Q: A leucine on a helix of the target, the tRNA threonylcarbamoyladenosine biosynthesis protein TsaE from the Bacteroidota/Chlorobiota group, lies amid the site that a 92-residue minibinder is designed to cover.

The target sequence is MTSLRSHSAEETMRFGNTFALSLKRGDVVAFIGELGSGKTHFISGVCAGLGAHGHISSPTFTIINEYPADGFSVVHIDLYRIVSRADFAELGIGEYFNDRSICLIEWGERIIDYLPDEYVKVKLTYGAEDSERLITIDQVLRESKKASGVVA

The binder starts as SKEEEKIIEKIIKIAKKIKKLLKKRGGPGSKDTLLLFALYRNFKARYFGRLDKAIEFIKELAEEYEEEGNDDIGEPLKELIKLLEELIKEEQ

Predicted starting complex, target first:
């Protein structure tokens, strides 16, 4: 677990830029945090660090925005308006979990059952000051990896 | 290759040392903590496509620690930089 303290929207964005160093094609990142916690600021920094082309904004209404980069796509997904898991198949979100894309998912806890076995979790919470954010980052590895670790 | 594996082993050792030194400070981490997370993920995945950018960030951090007189962290960061640069040359 990696824990960070941000003191401004600009610093949150810079953390996103640095975090992009950890990503490669096929990665899925789930962002968790309240409205205004800085998820989109962080994601804007990630997109810049990945070399994504275009104007980066939260796709709260469009659900999915796709931005081309050099040799892959950055897929920004916002599940804020999605309340039923039954609707996810209709959205085709799983199509983006492939080796040509990097997926950045706001409210990603809403589709945990559909996430791949390996993904990164980024949680943003308010700190003590109005401009302060606490950011935690965890590499998540699910059940299939635990089963493969034993040699008979 | 054997040369790469030796360099990677040294990088892992020094990164763990730096992580322990950063933990002794307590509290939430900063850019240096995040860079170590990024390196860990890259090396676990054997992905080296962003090392030159990571080296730039680590050089800046090493200079900041030197200016503050924190050789305890600055010197391991410089060693890490050298090892990462060696790894890039082996990838050619």
């Amino acid at each position: 677990m990696t824990s960070l303290r941000s003191h401004s929207a600009e610093e949150t964005m810079r953390f996103g830029n640095t975090f992009a160093l950890s990503l490669k094609r096929g990665d899925v990142v789930a962002f968790i945090g309240e409205l205004g916690s800085g998820k989109t600021h962080f994601i804007s920094g990630v997109c810049a660090g990945l070399g994504a082309h275009g104007h980066i904004s939260s796709p709260t209404f469009t659900i999915i925005n796709e931005y081309p980069a050099d040799g892959f796509s950055v897929v920004h997904i916002d599940l804020y308006r999605i309340v039923s898991r039954a609707d996810f198949a209709e959205l085709g979100i799983g199509e983006y979990f492939n080796d040509r894309s990097i997926c950045l998912i706001e409210w990603g806890e809403r589709i945990i059952d559909y996430l791949p076995d390996e993904y990164v979790k980024v949680k943003l919470t308010y700190g003590a000051e109005d401009s302060e954010r606490l950011i935690t980052i965890d590499q998540v590895l699910r059940e299939s990896k635990k089963a493969s670790g034993v040699v008979a | 290759s054997k040369e790469e594996e030796k360099i990677i082993e040294k990088i892992i050792k020094i990164a763990k040392k730096i992580k322990k030194l950063l933990k002794k400070r307590g509290g939430p981490g900063s850019k240096d903590t995040l860079l170590l997370f990024a390196l860990y993920r890259n090396f676990k995945a054997r992905y080296f496509g962003r090392l030159d950018k990571a080296i730039e960030f680590i050089k800046e951090l090493a200079e900041e620690y030197e200016e503050e007189g924190n050789d305890d962290i600055g010197e391991p960061l410089k060693e890490l930089i050298k090892l990462l640069e060696e790894l890039i040359k082996e990838e050619q």

How does it sit?

A: Its second helix lies along the target helix bearing that leucine, Leu21, and reaches the neighbouring strands. Its third helix also meets Leu21. Structures and effects on binding all come from computation, with no experiment behind them.

Q: The first step changes the binder's second helix with p.Asn42Leu. What happens?

A: It is predicted to diminish binding sharply. Asn42 hydrogen-bonds to the backbone of the target's Leu21, which a leucine side chain cannot do. That may be why the variant finds no reliable placement.

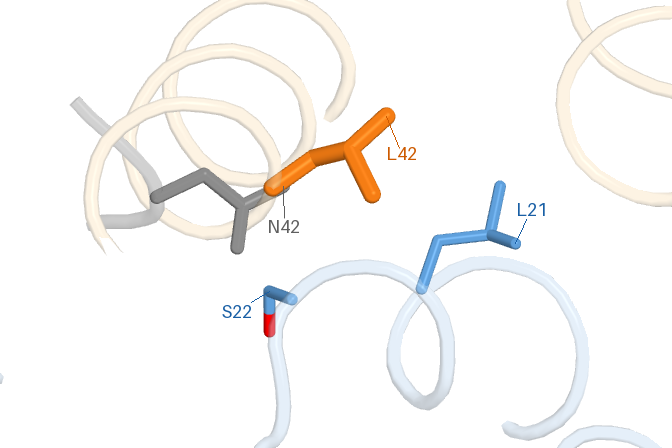
Binder change p.Asn42Leu near target Leu21 and Ser22, with the old side chain gray, the new one orange and target residues blue. These views use one predicted model apiece and draw its polar contacts as dashes; some don't hold up in repeat predictions, and the text doesn't count them.

Q: And p.Leu34Ala, earlier in that helix?

A: A large predicted loss, with no dependable model of the complex. Leu34 nestles among the target's Leu4, Phe15, Thr18 and Phe19, and alanine is probably too small to fill this mostly hydrophobic pocket.

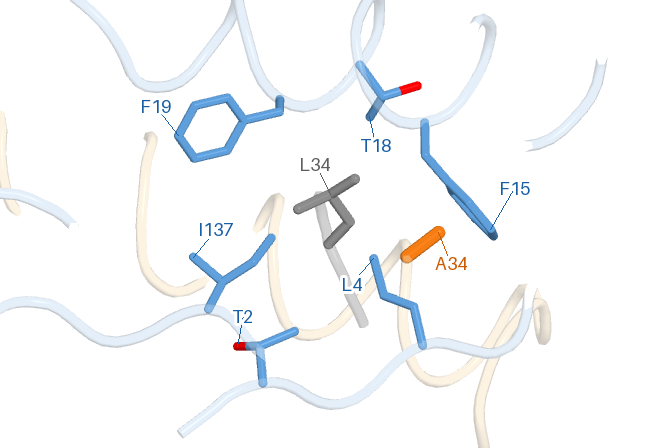
Binder change p.Leu34Ala, overlaid on the earlier pose, near target Leu4, Phe15, Thr18 and Phe19.

Q: What about p.Phe37Glu with p.Ala38Leu?

A: The pair ranks far lower, and its position on the target is uncertain. Phe37 rests against the target's Phe19, Ser22 and Ile137, and Ala38 against Leu21 and Ser22. Burying glutamate's charge there is plausibly costly, though neither change is tested alone.

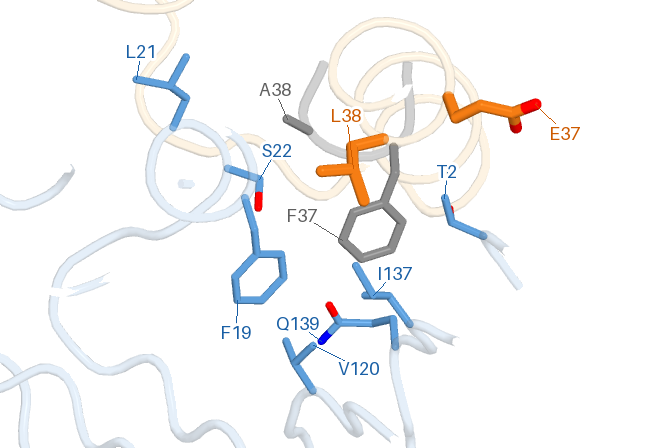
Binder changes p.Phe37Glu and p.Ala38Leu near target Phe19, Leu21, Ser22 and Ile137.

Q: Suppose p.Leu34Ala comes with p.Phe57Ile, in the third helix.

A: The modelled interaction gets much weaker. Ala34 keeps the target's Leu4 and Thr18 but loses Phe15 and Phe19, supporting the idea of an underfilled pocket. Ile57 only grazes Leu21, whereas Phe57 covers both it and Thr18.

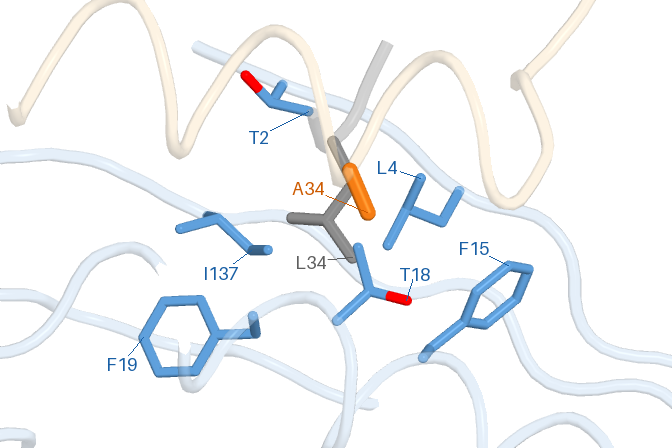
Binder change p.Leu34Ala near target Leu4, Phe15, Thr18 and Phe19.

Q: How do p.Gly29Leu, p.Lys31His and p.Tyr47Asp fare together?

A: They are predicted to be very damaging, and no trustworthy arrangement emerges. In the current lead, the loop residue Gly29 makes a backbone hydrogen bond with the target's Ser3, Lys31 skims Phe15 and Thr18, and Tyr47, in another loop, leans on Lys24. The blame cannot be divided.

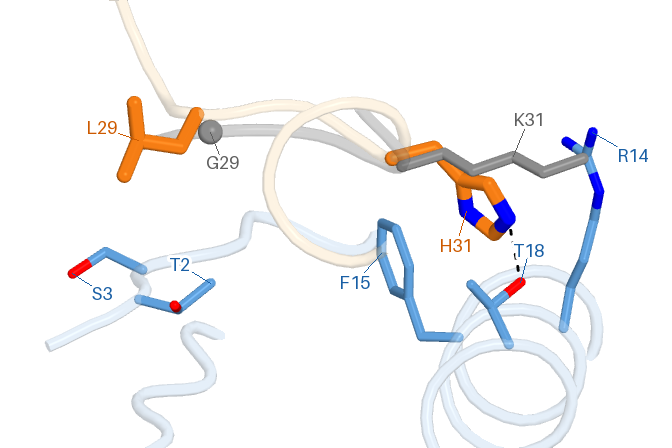
Binder changes p.Gly29Leu and p.Lys31His near target Ser3, Phe15 and Thr18.

Q: What comes of p.Arg41His, p.Ala45Gly and p.Tyr47Thr?

A: A steep predicted loss, without a credible docked structure. Arg41 forms a salt bridge with the target's Asp27 and hydrogen-bonds to Gln139 and the Ser22 backbone. Histidine, shorter and mostly neutral, is unlikely to replace it. The other changes shrink the side chains touching the target's Lys24, and glycine may loosen the helix.

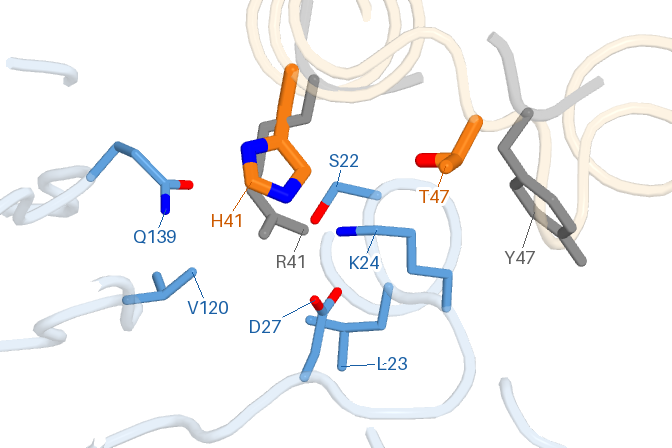
Binder changes p.Arg41His and p.Tyr47Thr near target Ser22, Lys24, Asp27 and Gln139.

Q: And p.Lys31Arg, p.Asn42Ser and p.Ala45Glu?

A: This set ranks lower. Arg31 gains a hydrogen bond to the target's Thr18, and Glu45 a salt bridge with Lys24, but Ser42 loses asparagine's bond to the Leu21 backbone. That loss may outweigh the additions, consistent with the first step.

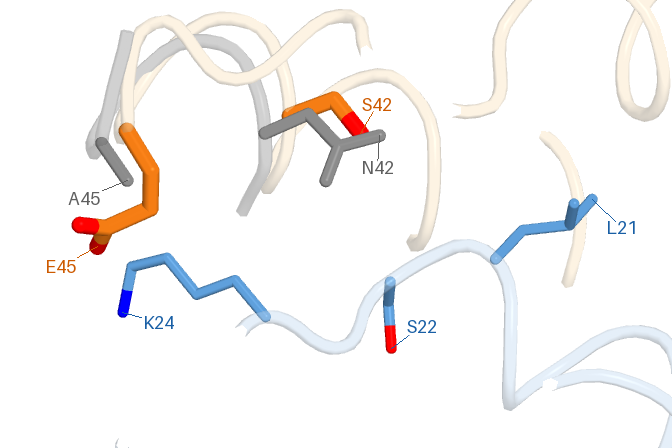
Binder changes p.Ala45Glu and p.Asn42Ser near target Leu21, Ser22 and Lys24.

Q: What does p.Lys31His do alongside p.Asn42Asp?

A: Predicted binding diminishes greatly, and the placement becomes unreliable. Aspartate is about asparagine's size but cannot donate a hydrogen bond to the backbone of the target's Leu21. Histidine, replacing a lysine at the interface's edge, could also contribute.

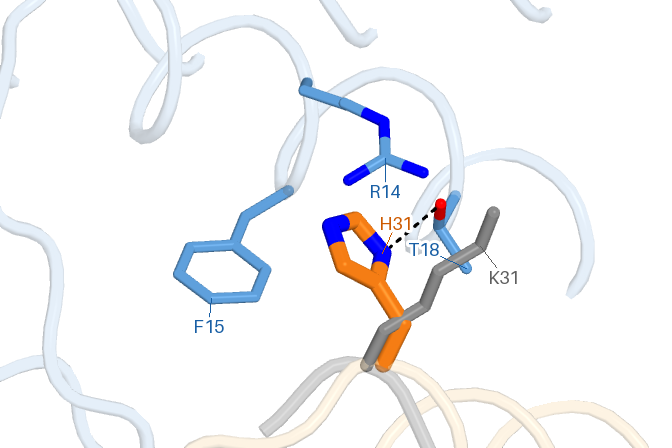
Binder change p.Lys31His near target Arg14, Phe15 and Thr18.

Q: How about p.Ala38Ser alone?

A: The modelled interaction gets weaker. Serine still meets the target's Leu21 and Ser22, but the binder's Pro28 slips off Leu4 and its Phe57 off Thr18. A polar hydroxyl may suit this snug spot less well than a nonpolar side chain.

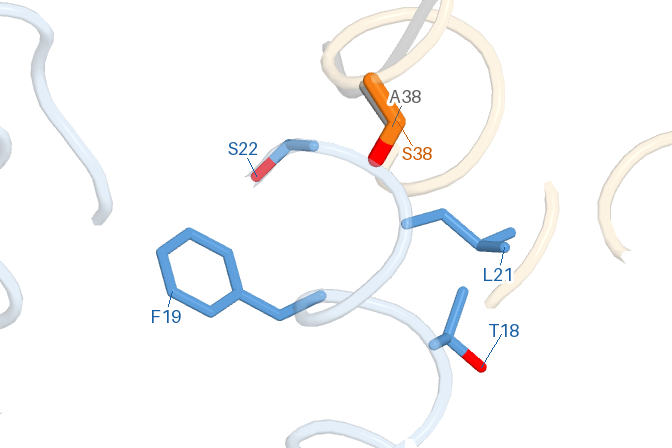
Binder change p.Ala38Ser near target Thr18, Leu21 and Ser22.

Q: And p.Gly29Ala, in the loop before the second helix?

A: It ranks far lower. Alanine touches the target's Ser3 and Leu4, but the backbone hydrogen bond to Ser3 disappears, as does the binder's Arg50 bond to Ala20. The loop may need a shape that only glycine adopts easily, which would also fit the earlier leucine variant.

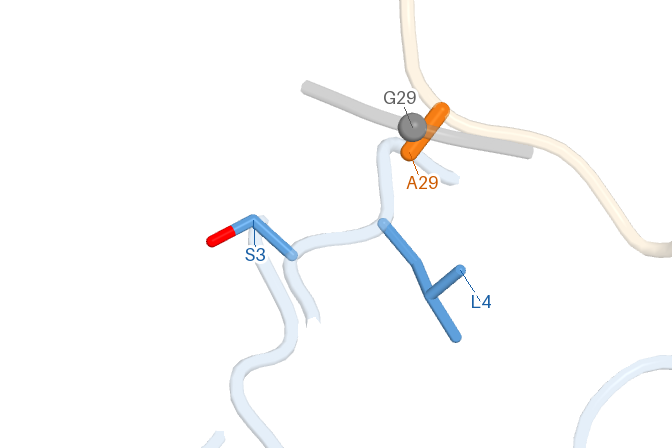
Binder change p.Gly29Ala near target Ser3 and Leu4.

Q: What follows from p.Arg41Lys?

A: It is predicted to boost binding and enters the current lead. Lysine keeps the salt bridge with the target's Asp27 and the bond to the Ser22 backbone. It gives up the hydrogen bond to Gln139, lying instead against that residue, Ser22 and Val120. Perhaps its slimmer tip fits better while supplying the same charge.

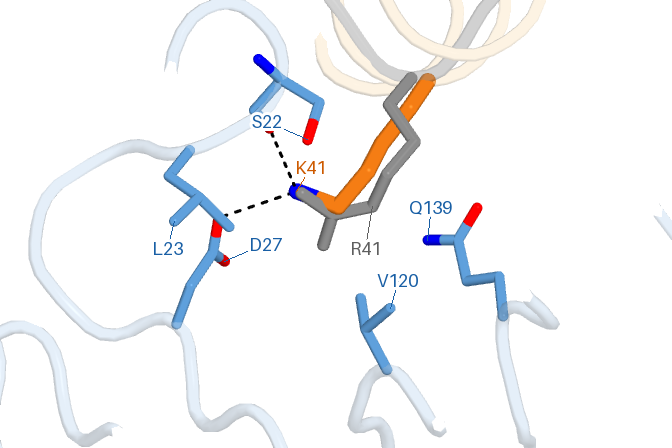
Binder change p.Arg41Lys near target Ser22, Asp27, Val120 and Gln139.

Q: What about p.Glu4Ile, in the first helix?

A: It is predicted to be tolerated, ranking about level, and is not kept. Neither side chain makes lasting contact with the target. The binder's Leu35 loses touch with Thr18, at no apparent cost.

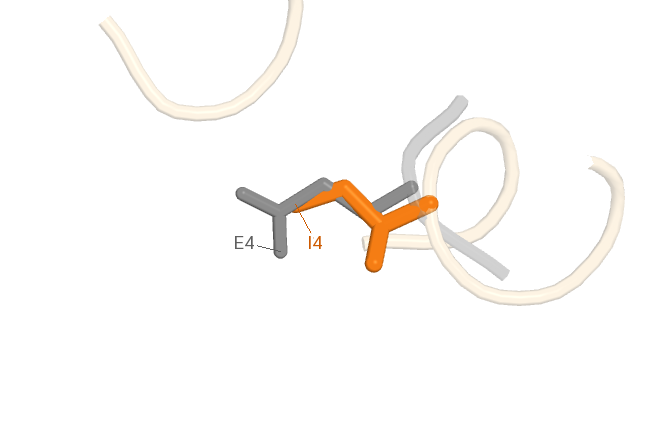
Binder change p.Glu4Ile, with no target residue near enough to draw.

Q: And p.Lys44Val, in the second helix?

A: A large predicted loss, leaving no convincing placement. Lys44 has no persistent target contact, so contacts do not explain this. Valine's poorer fit in helices, or removal of a positive charge near the target's Glu118, might matter.

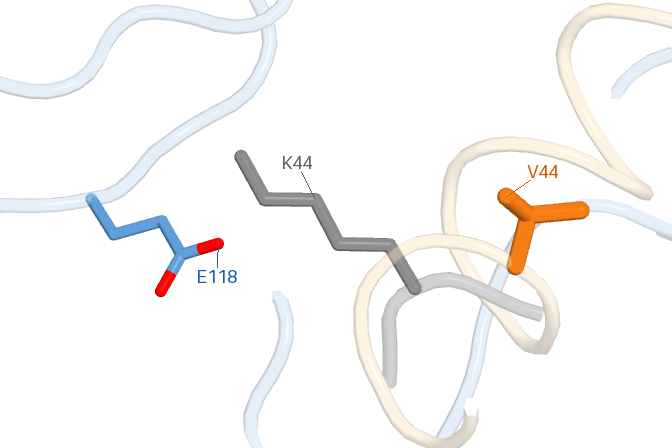
Binder change p.Lys44Val near target Glu118.

Q: How does p.Ala38Ile do with p.Arg50His?

A: The pair ranks higher, and both are carried forward. Ile38 adds the target's Thr18 to Leu21 and Ser22, plausibly filling the space better. His50, in a loop, keeps the Leu21 contact and the hydrogen bond to the Leu23 backbone, but drops the one to Ala20. Elsewhere, the binder's Gly29 releases Ser3, while its Ser30 settles against Leu4 and Phe15 and bonds to the Arg5 backbone. Neither change can take sole credit.

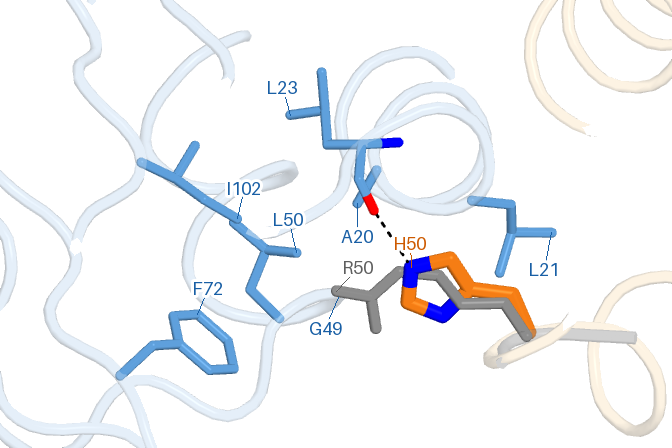
Binder change p.Arg50His near target Ala20, Leu21 and Leu23.

Q: What of p.Tyr40Leu, p.Lys41Tyr and p.Ala54Asp?

A: They are predicted to be severely damaging, and the complex cannot be modelled with confidence. Tyrosine cannot make Lys41's salt bridge with the target's Asp27. Position 54, which brushes the target's nonpolar Leu21, acquires a charge, while Tyr40 has only a faint contact with Gln139 to lose. Any of these could contribute.

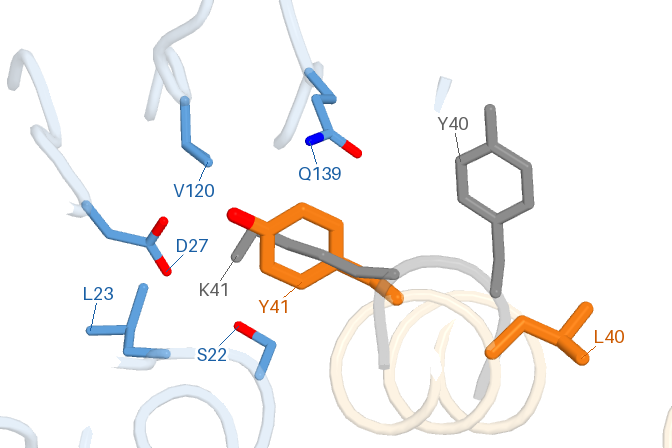
Binder changes p.Lys41Tyr and p.Tyr40Leu, overlaid on the earlier pose, near target Ser22, Asp27, Val120 and Gln139.

Q: And p.Leu77His, in the fourth helix?

A: It is predicted to be advantageous and joins the current lead. Neither residue engages the target steadily, though the binder's Thr33 now reaches Ser3. The effect is presumably indirect, and the contacts leave it largely unexplained.

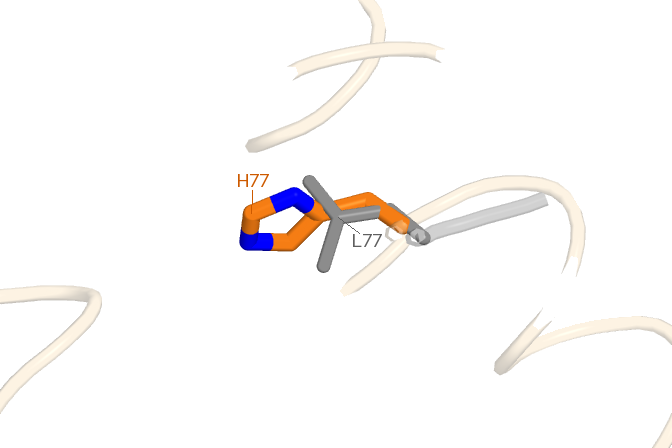
Binder change p.Leu77His, with no target residue near enough to draw.

Q: What happens with p.Lys41Ile?

A: The modelled interaction gets weaker. Isoleucine still touches the target's Ser22 and Gln139, but loses Val120, the Asp27 salt bridge and the Ser22 backbone bond. Nonpolar contact alone seems a poor substitute for a long, positively charged side chain.

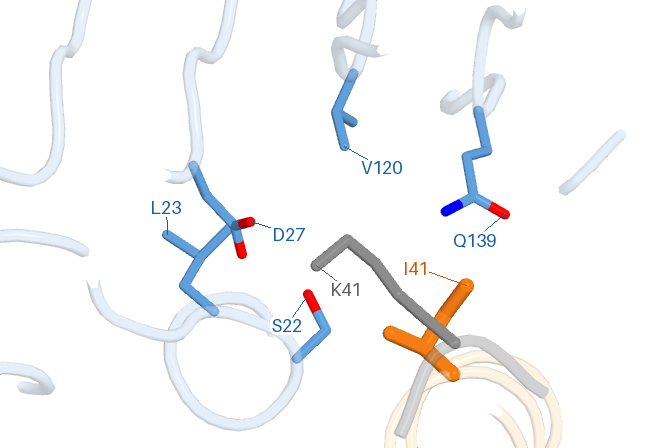
Binder change p.Lys41Ile near target Ser22, Asp27, Val120 and Gln139.

Q: And p.Lys44Arg, p.Ala45Thr and p.Ala54Val?

A: A predicted gain, so all are kept. Where lysine by now just skirts the target's Glu118, Arg44 forms a salt bridge with it and hydrogen-bonds to Gln139. Thr45 and Val54 turn glancing contacts with the target's Lys24 and Leu21, respectively, into firm ones. Each may help, but their shares are unknown.

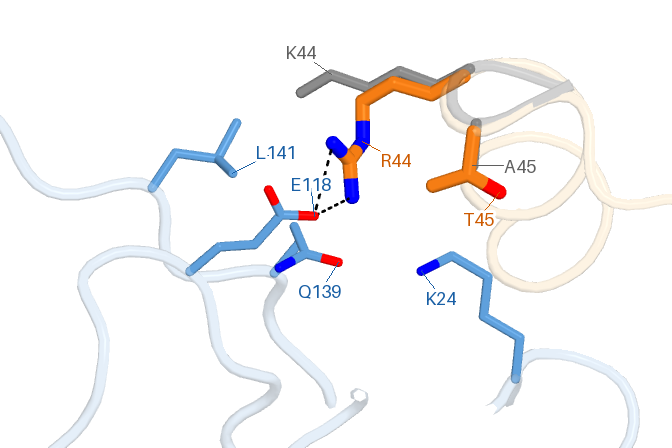
Binder changes p.Lys44Arg and p.Ala45Thr near target Lys24, Glu118 and Gln139.

Q: Which design comes out best overall?

A: This last one, which ranks far higher than the start and has a confidently predicted interface. It carries p.Ala38Ile, p.Arg41Lys, p.Lys44Arg, p.Ala45Thr, p.Arg50His, p.Ala54Val and p.Leu77His.

Its sequence is SKEEEKIIEKIIKIAKKIKKLLKKRGGPGSKDTLLLFILYKNFRTRYFGHLDKVIEFIKELAEEYEEEGNDDIGEPHKELIKLLEELIKEEQ

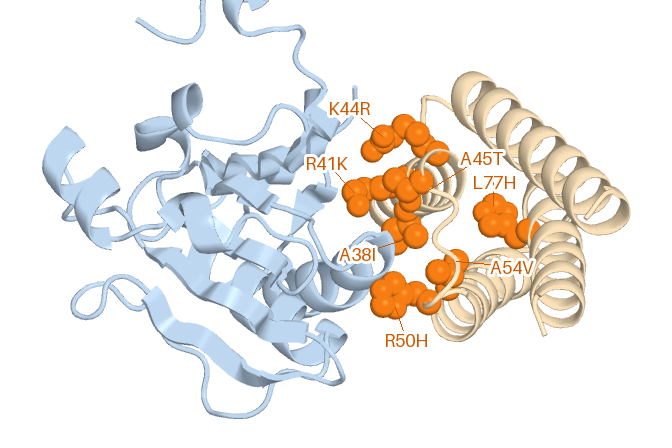
The whole final complex, with the target pale blue, the binder pale orange and side chains that differ from the start as orange spheres.

Q: What does this target want from a binder?

A: The predictions favor a hydrophobic core along the second helix: Leu34 in the pocket of the target's Leu4, Phe15 and Phe19, Phe37 over Phe19 and Ile137, and Ile38 beside Thr18 and Leu21. The binder's His50, Val54 and Phe57 extend the cover of that target helix, while Thr45 and Tyr47 flank the target's Lys24.

Beside the core, they favor long positive side chains, with Lys41 facing the target's Asp27 and Arg44 facing Glu118. Support for Ile38, Arg44, Thr45, His50 and Val54 comes only from combined changes. Gly29 and Asn42 are worth keeping, since every variant replacing either ranks lower, even though neither shows a steady target contact in the final model.

The predictions argue against shrinking binder position 34, putting serine at 38, removing the positive charge at 41 or placing valine at 44. Less certainly, they also disfavor acidic residues at 37 and 54, against the target's nonpolar surface.